# Design review: a minibinder for a DUF1292 protein

Target, a DUF1292 domain-containing protein from Bacillota (possibly just one domain of it): MTERITLLDEMGNKVEFQVLATFGLDDSEYAALLPVNDLKSSTYLLRIEYDDDGGIILVGIDNDEELKDVIEAYEEIQKERLQ

Starting design, a 94-residue minibinder: SPSTTENYRAKATARYEPNDDGNTATLYVKQTVTVTVTVGGKERSATVDYDSPGQEVELEEDDDGKKKVSRRTILLVIIAIFLLVLRKILKLLN

Predicted complex (target, then binder):
């Protein structure tokens, strides 16, 4: 099950997003996201990090081996949801 | 055609103020997003600081009966704001 979030941008326009998954892999956390209002939608994969002052850090995955592992984990989650 | 690489990094913090209805809060997010795009070995980079307009979110009761905004709600809003800002930056870079 995915979650949808509607935000207001700076102009007051509604923008809708779909969070496809959040999941852990090893000691790291990840998110898979799909912009709903974009016909050229691509799934984004991000690593989620937390700093000591309570901030949340989102980072693109630029290591090819890490990205492969995250894609495999995401695909396994999607298979479980379709069953 | 030349190779393209996109790198993203965002730092976000959030605060919220409970509303008078006792069931919702207004969530405010400050987020700095940096995107670096490399095309054929040439780098272009942009950084945007974004202060969200307040977003109404539901309060949930924790184990002690206190009402708060859940950590999952805060994370989901931060992720959505990241995508909003990312799309803006990518348009600025091309």
């Amino acid at each position: 099950m995915t979650e949808r979030i509607t935000l207001l941008d700076e102009m007051g326009n509604k923008v809708e997003f779909q969070v496809l998954a959040t999941f852990g892999l090893d000691d790291s956390e990840y998110a898979a996201l799909l912009p709903v209002n974009d016909l050229k939608s691509s799934t984004y994969l991000l690593r989620i990090e937390y700093d000591d002052d309570g901030g949340i850090i989102l980072v693109g995955i630029d290591n090819d081996e890490e990205l492969k592992d995250v894609i495999e984990a995401y695909e396994e989650i999607q298979k479980e949801r379709l069953q | 055609s030349p190779s393209t690489t996109e790198n993203y990094r965002a730092k976000a913090t959030a605060r919220y103020e409970p509303n008078d209805d006792g069931n919702t809060a207004t969530l405010y997010v400050k987020q700095t997003v940096t995107v670096t795009v490399t095309v054929g070995g040439k780098e272009r980079s942009a950084t945007v600081d974004y202060d969200s307009p307040g977003q109404e979110v539901e309060l949930e009761e924790d184990d002690d009966g206190k009402k708060k905004v859940s950590r999952r709600t805060i994370l989901l809003v931060i992720i959505a704001i990241f995508l909003l800002v990312l799309r803006k930056i990518l348009k600025l870079l091309n």

## The site

The starting design met a surface built mostly from the target's strands. The binder's first strand paired with one of them, its Y8, A10 and A12 forming backbone hydrogen bonds to target G60, L58 and I56. The binder's helix lay across a largely hydrophobic face that included target I5, L7, F17, V19, L33, Y44, L46, I48, I56 and L58. Salt bridges joined binder K11 to target D51 and binder R72 to target E3.

Nothing was tested at the bench, so all structures and changes in binding are a model's predictions. Each mutant was made from, and compared with, the best design up to that point, called the current lead.

## The helix face and the strand edge

L75I/L83R made the modelled interaction far weaker. In the starting helix, L75 had rested against target I48 and I56, and L83 had sat among target F17, L33 and Y44. The mutant could not be placed on the target with confidence, so its contacts were unknown. A long, charged arginine in that hydrophobic cluster was a plausible cause, although the isoleucine, which branches close to the backbone, may have contributed.

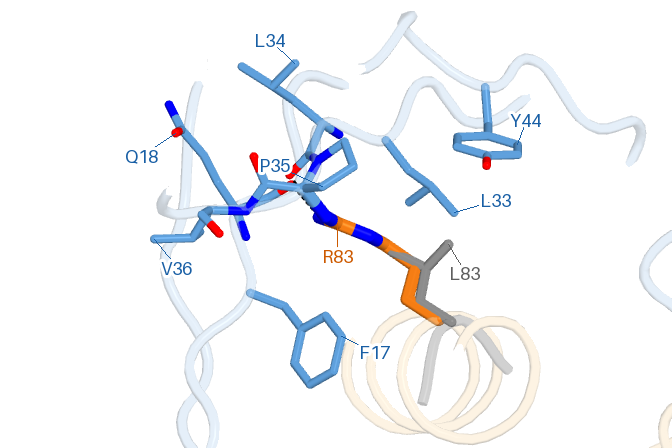
L83R beside target F17, L33, P35 and Y44, with the old side chain in gray, the new one in orange and target residues in blue. In every panel, a dashed line is a polar contact in that particular model; the text follows the consensus of the predictions, so the two can differ.

With F82L/L84E, predicted affinity fell. Binder F82 had spanned target L46 and L58, whereas the smaller leucine reached only L58. Binder L84 had covered target D9, V15 and F17; glutamate gave up that packing and brought a negative charge close to D9. Binder L86 also lost target Y44. New contacts along the first strand, including a salt bridge from binder R9 to target E49, apparently did not make up for the lost packing and likely repulsion.

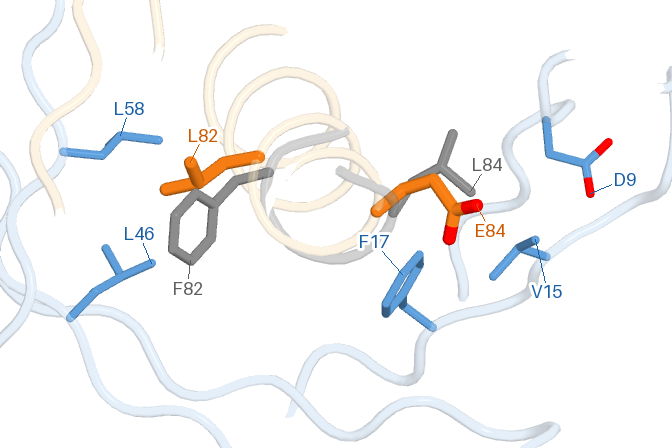
L84E and F82L with target D9, V15, F17, L46 and L58.

The modelled interaction became weaker with N7H/R9D, both in the binder's first strand. Histidine formed a hydrogen bond to target D62, which the asparagine had only grazed. The long side chain of binder R9, however, had lain against target I57, and the short aspartate merely brushed target L58 and V59. Losing that packing and adding negative charge near an acidic target may have outweighed the new bond.

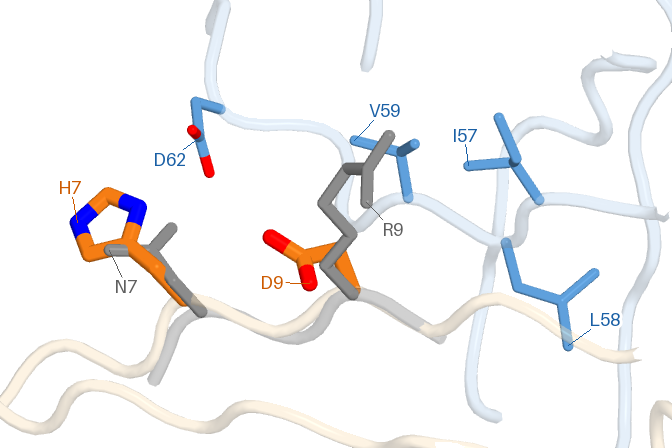
R9D and N7H with target I57, L58, V59 and D62.

K66E left predicted affinity essentially unchanged. Neither side chain at this binder strand position made lasting contact with the target, which probably explained why a charge reversal was tolerated. Elsewhere, binder I81 lost target L7 and binder L84 lost target V15, at no evident cost.

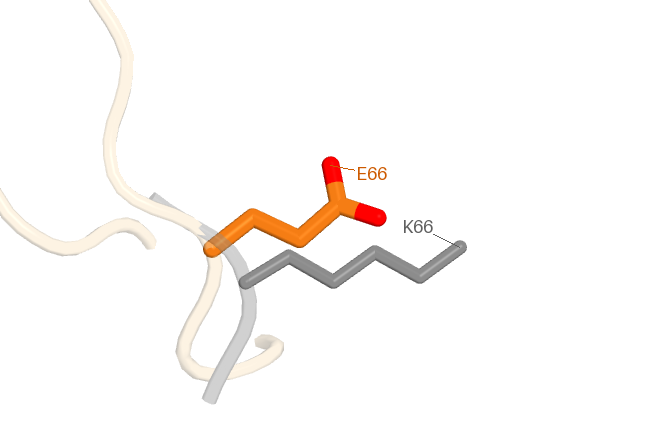
K66E, with no target residue near enough to be drawn.

## The helix over the target's sheet

Predicted affinity fell sharply with L76K/F82I. Binder L76 had lain on target I5 and V19, and F82 on target L46 and L58, but the mutant yielded no reliable arrangement of the complex. Lysine would bring charge to one nonpolar patch, while isoleucine would remove the ring's reach at the other. Either or both could have been responsible.

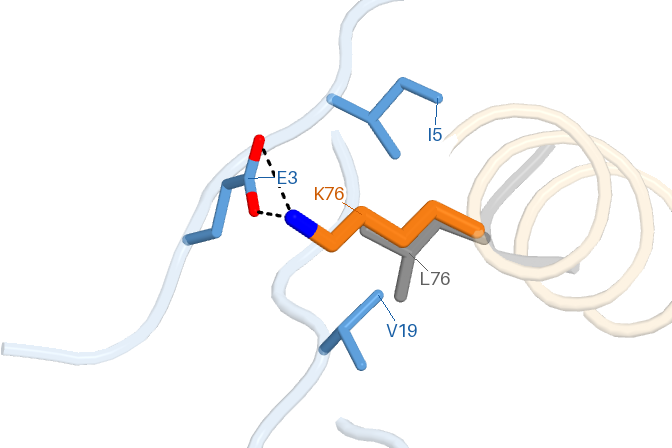
L76K with target E3, I5 and V19.

I78V/I79L made the modelled interaction stronger. Valine at binder position 78 kept the contact with target I56. At 79, isoleucine had met target L33 and L58, and leucine retained both while extending to V19 and A31. Binder L83 also gained target P35, although binder L84 lost target V15. Leucine branches farther from the backbone than isoleucine and may have filled this hollow better, but neither substitution was tested alone. Both were carried forward as the current lead.

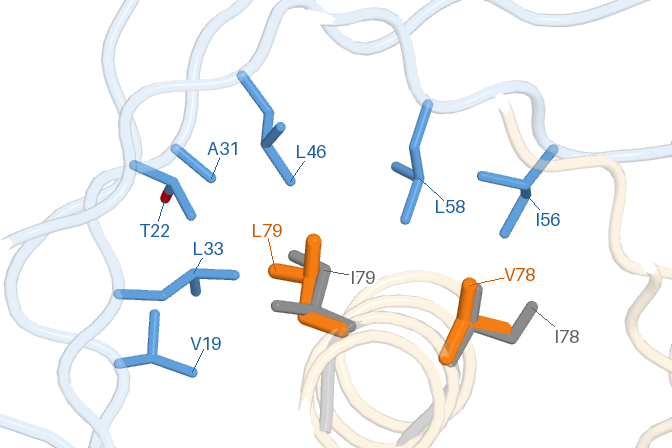
I79L and I78V with target V19, A31, L33, I56 and L58.

L76M/K88Y produced no appreciable shift in predicted affinity. Methionine touched the same target residues as binder L76 had in the current lead, namely E3, I5 and V19, suggesting that another flexible, nonpolar side chain could serve there. Tyrosine gave up the salt bridge between binder K88 and target E10 and found no steady partner. That bridge seemed dispensable, at least in this combination.

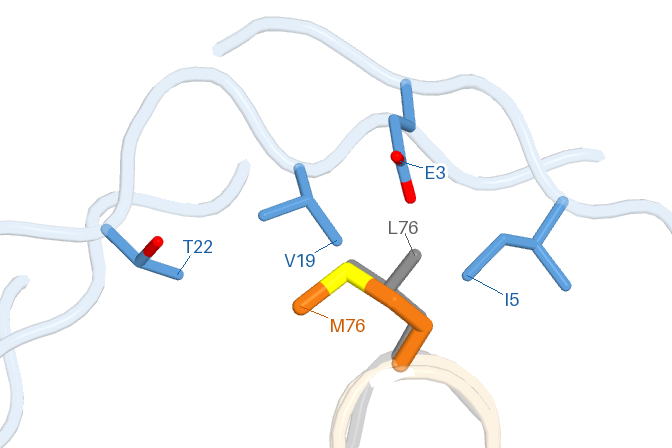
L76M with target E3, I5, V19 and T22.

The modelled interaction also held about level with L75K/V78A. Lysine at binder position 75 lost the leucine's contact with target I56, but stayed against I48 and formed a salt bridge to E29. Alanine at 78 only skimmed target I56 and L58, and the hydrogen bond from binder R72 to target T22 disappeared. Lysine's hydrocarbon stem could stand in for part of a leucine while its charged tip reached an acid, which may have offset the losses. The current lead was kept.

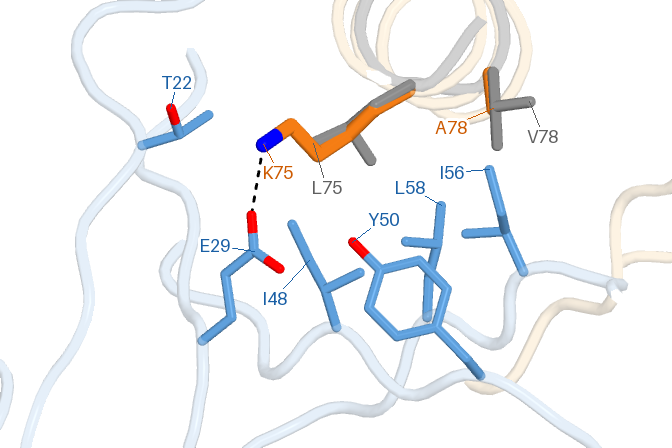
L75K and V78A with target E29, I48, I56 and L58.

## A loop, the paired strand and the helix

G40D made no real difference to predicted affinity. This binder loop position had no persistent target contact as either glycine or aspartate. Binder Y8 picked up target L46, a change that the distant substitution did not readily explain.

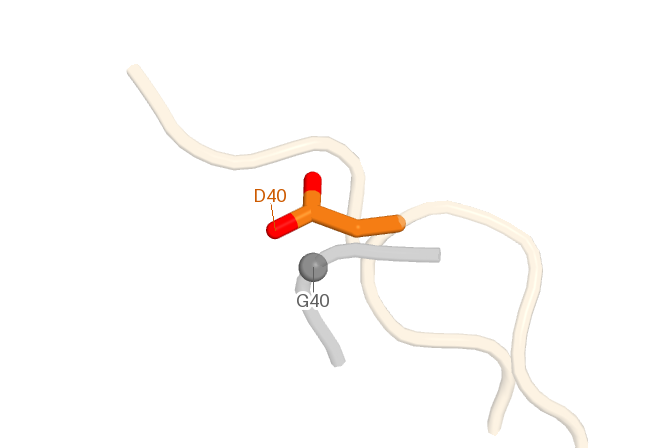
G40D, which had no target residue within drawing range.

Y8M/A80F weakened the modelled interaction. Methionine at binder position 8 preserved the backbone hydrogen bond to target G60 and the contact with target Y44, but lost the tyrosine's packing against G60. Binder A80 had fitted against target I5, L7 and F17; the much larger phenylalanine reached only L7 and F17, and neighboring binder I81 lost target L7. The ring may have been too bulky where the helix ran close to the sheet, though the loss of the tyrosine could also have mattered.

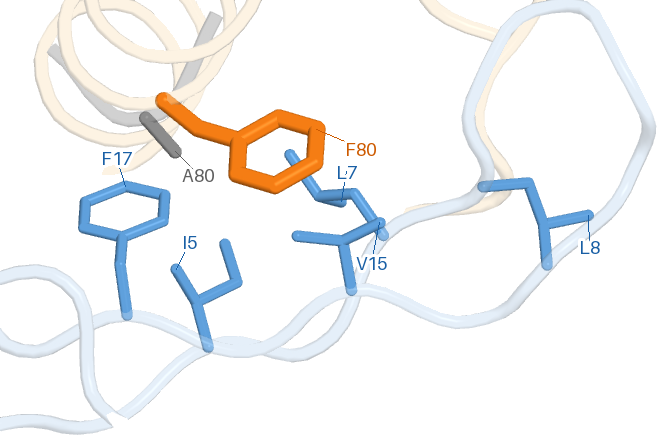
A80F with target I5, L7, V15 and F17.

A10P/R72M brought a large fall in predicted affinity. Binder R72 had made a salt bridge to target E3 and a hydrogen bond to target T22, and methionine kept only a glancing contact with T22. At binder position 10, proline still showed packing and a backbone hydrogen bond with target L58. Proline has no backbone NH, however, and fits poorly in a paired strand, so it may have added strain to the loss of the arginine's bonds. New contacts from binder Y50 and P53 around target D9 and E10 did not compensate.

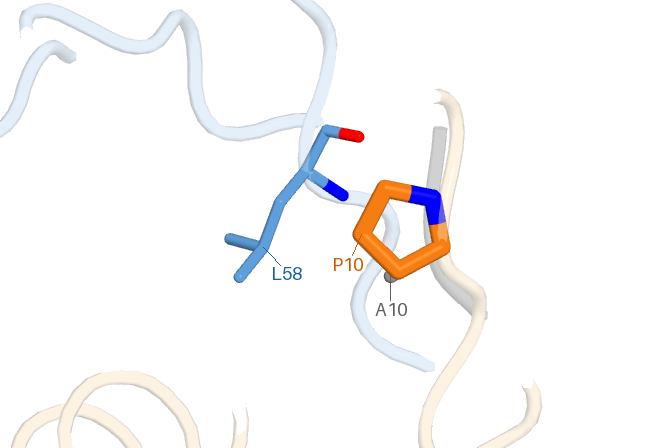
A10P beside target L58.

## Along the length of the helix

Predicted affinity stayed about the same with I74F. Binder I74 had scarcely reached target I56, whereas phenylalanine settled against it, and binder V78 gained target L58. These additions at the rim of the interface seemed to count for little.

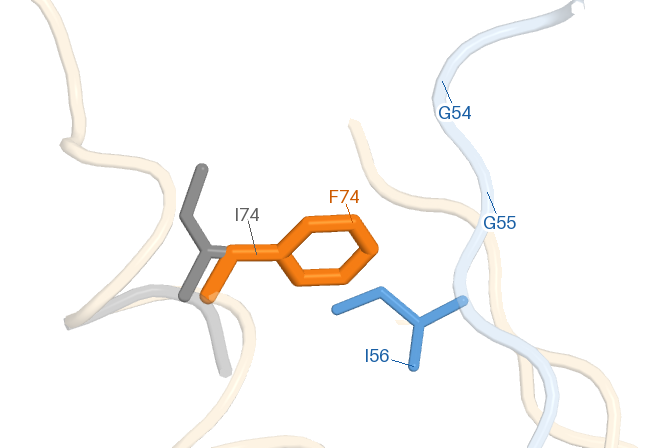
I74F with target G54, G55 and I56.

L75A/L79I left the modelled interaction much weaker. Alanine at binder position 75 abandoned the leucine's packing on target I48 and I56 and only brushed target Y50 and I56. Isoleucine at 79 kept target L33 and L58 and reached I48, but lost V19 and A31. The contacts of binder R72 with target T22 and binder L83 with target P35 also went. Unlike the earlier lysine, alanine offered neither a long stem nor a salt bridge, and undoing I79L probably added to the cost.

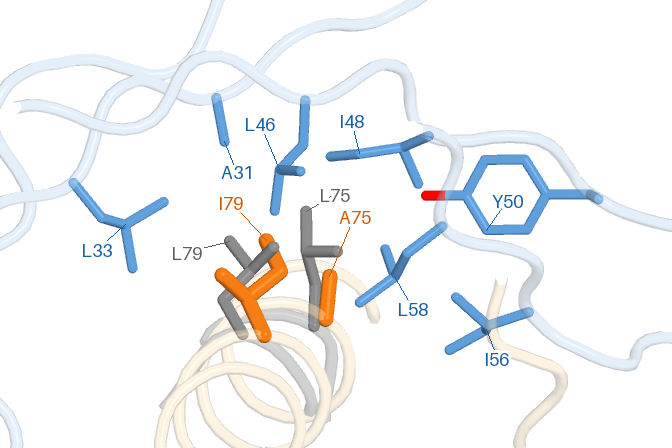
L79I and L75A with target A31, L33, I48, Y50, I56 and L58.

With I74M, the modelled interaction was largely unaffected. Methionine, like the isoleucine before it, only grazed target I56. Together with I74F, this suggested that binder position 74 was indifferent to the shape of its hydrophobic side chain.

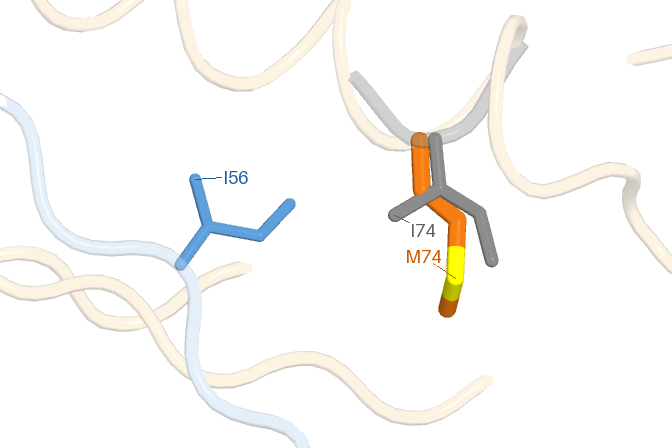
I74M beside target I56.

L90K likewise left predicted affinity near that of the current lead. Binder L90 had made marginal contact with target Y44, and lysine formed a hydrogen bond to it. The bond was probably exposed to water, which would limit its worth.

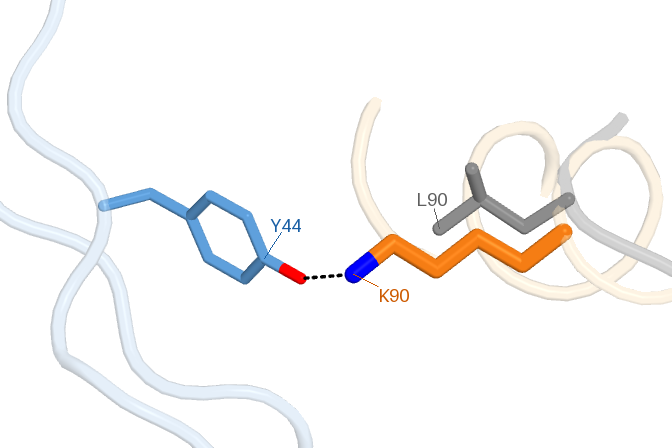
L90K beside target Y44.

Predicted affinity rose with A80G. Binder A80 had been in contact with target I5, L7 and F17, while glycine only skimmed L7 and F17. Around it, binder V77 gained target L7 and binder L84 regained target V15, although binder L79 lost target V19 and binder I81 lost target L7. Glycine usually destabilizes a helix, but removing the methyl group may have let this one seat more comfortably, a reading consistent with the weaker mutant containing A80F. The substitution was kept.

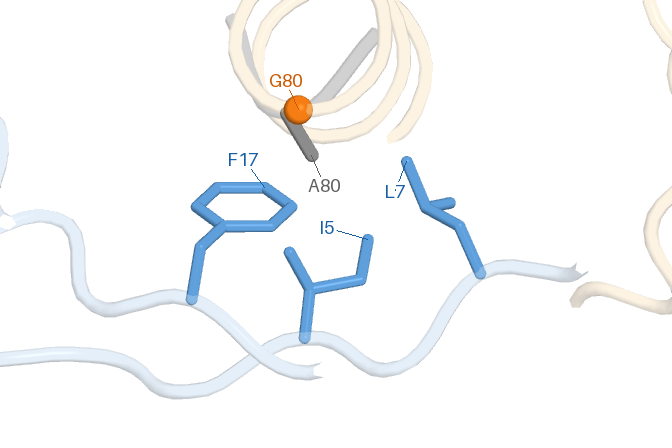
A80G with target I5, L7 and F17.

## The interface as a whole

The best design overall carried I78V/I79L/A80G. Its modelled interaction was far stronger than the starting design's, and its interface was predicted with confidence.

Final design: SPSTTENYRAKATARYEPNDDGNTATLYVKQTVTVTVTVGGKERSATVDYDSPGQEVELEEDDDGKKKVSRRTILLVVLGIFLLVLRKILKLLN

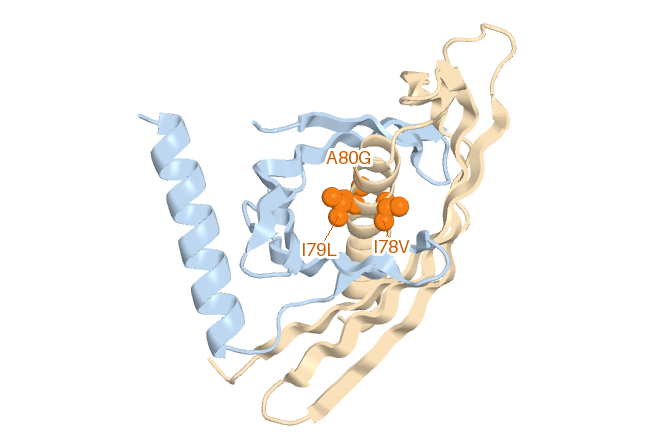
The final complex, with the target in pale blue, the binder in pale orange and side chains that differ from the start as orange spheres.

The predictions favored a paired strand beside a closely fitted hydrophobic helix. Binder Y8, A10 and A12 held the backbone of target G60, L58 and I56, with salt bridges from binder K11 to target D51 and binder R72 to target E3. On the helix, the favored pattern was L79 against target A31, L33 and L58, F82 over target L46 and L58, L83 among target F17, L33, P35 and Y44, and L84 near target V15. Binder position 75 accepted leucine or lysine against target I48, position 76 accepted leucine or methionine over target I5 and V19, and position 78 could be small. Position 80 did best with no side chain, while 40, 66, 74, 88 and 90 tolerated the changes tried.

The predictions argued against charge at binder positions 76 and 83, acids at 9 and 84, bulk at 80, smaller side chains at 82, alanine at 75, proline in the paired strand and removal of R72. Each of these warnings came from a double mutant, so the blame on any single substitution remained an inference.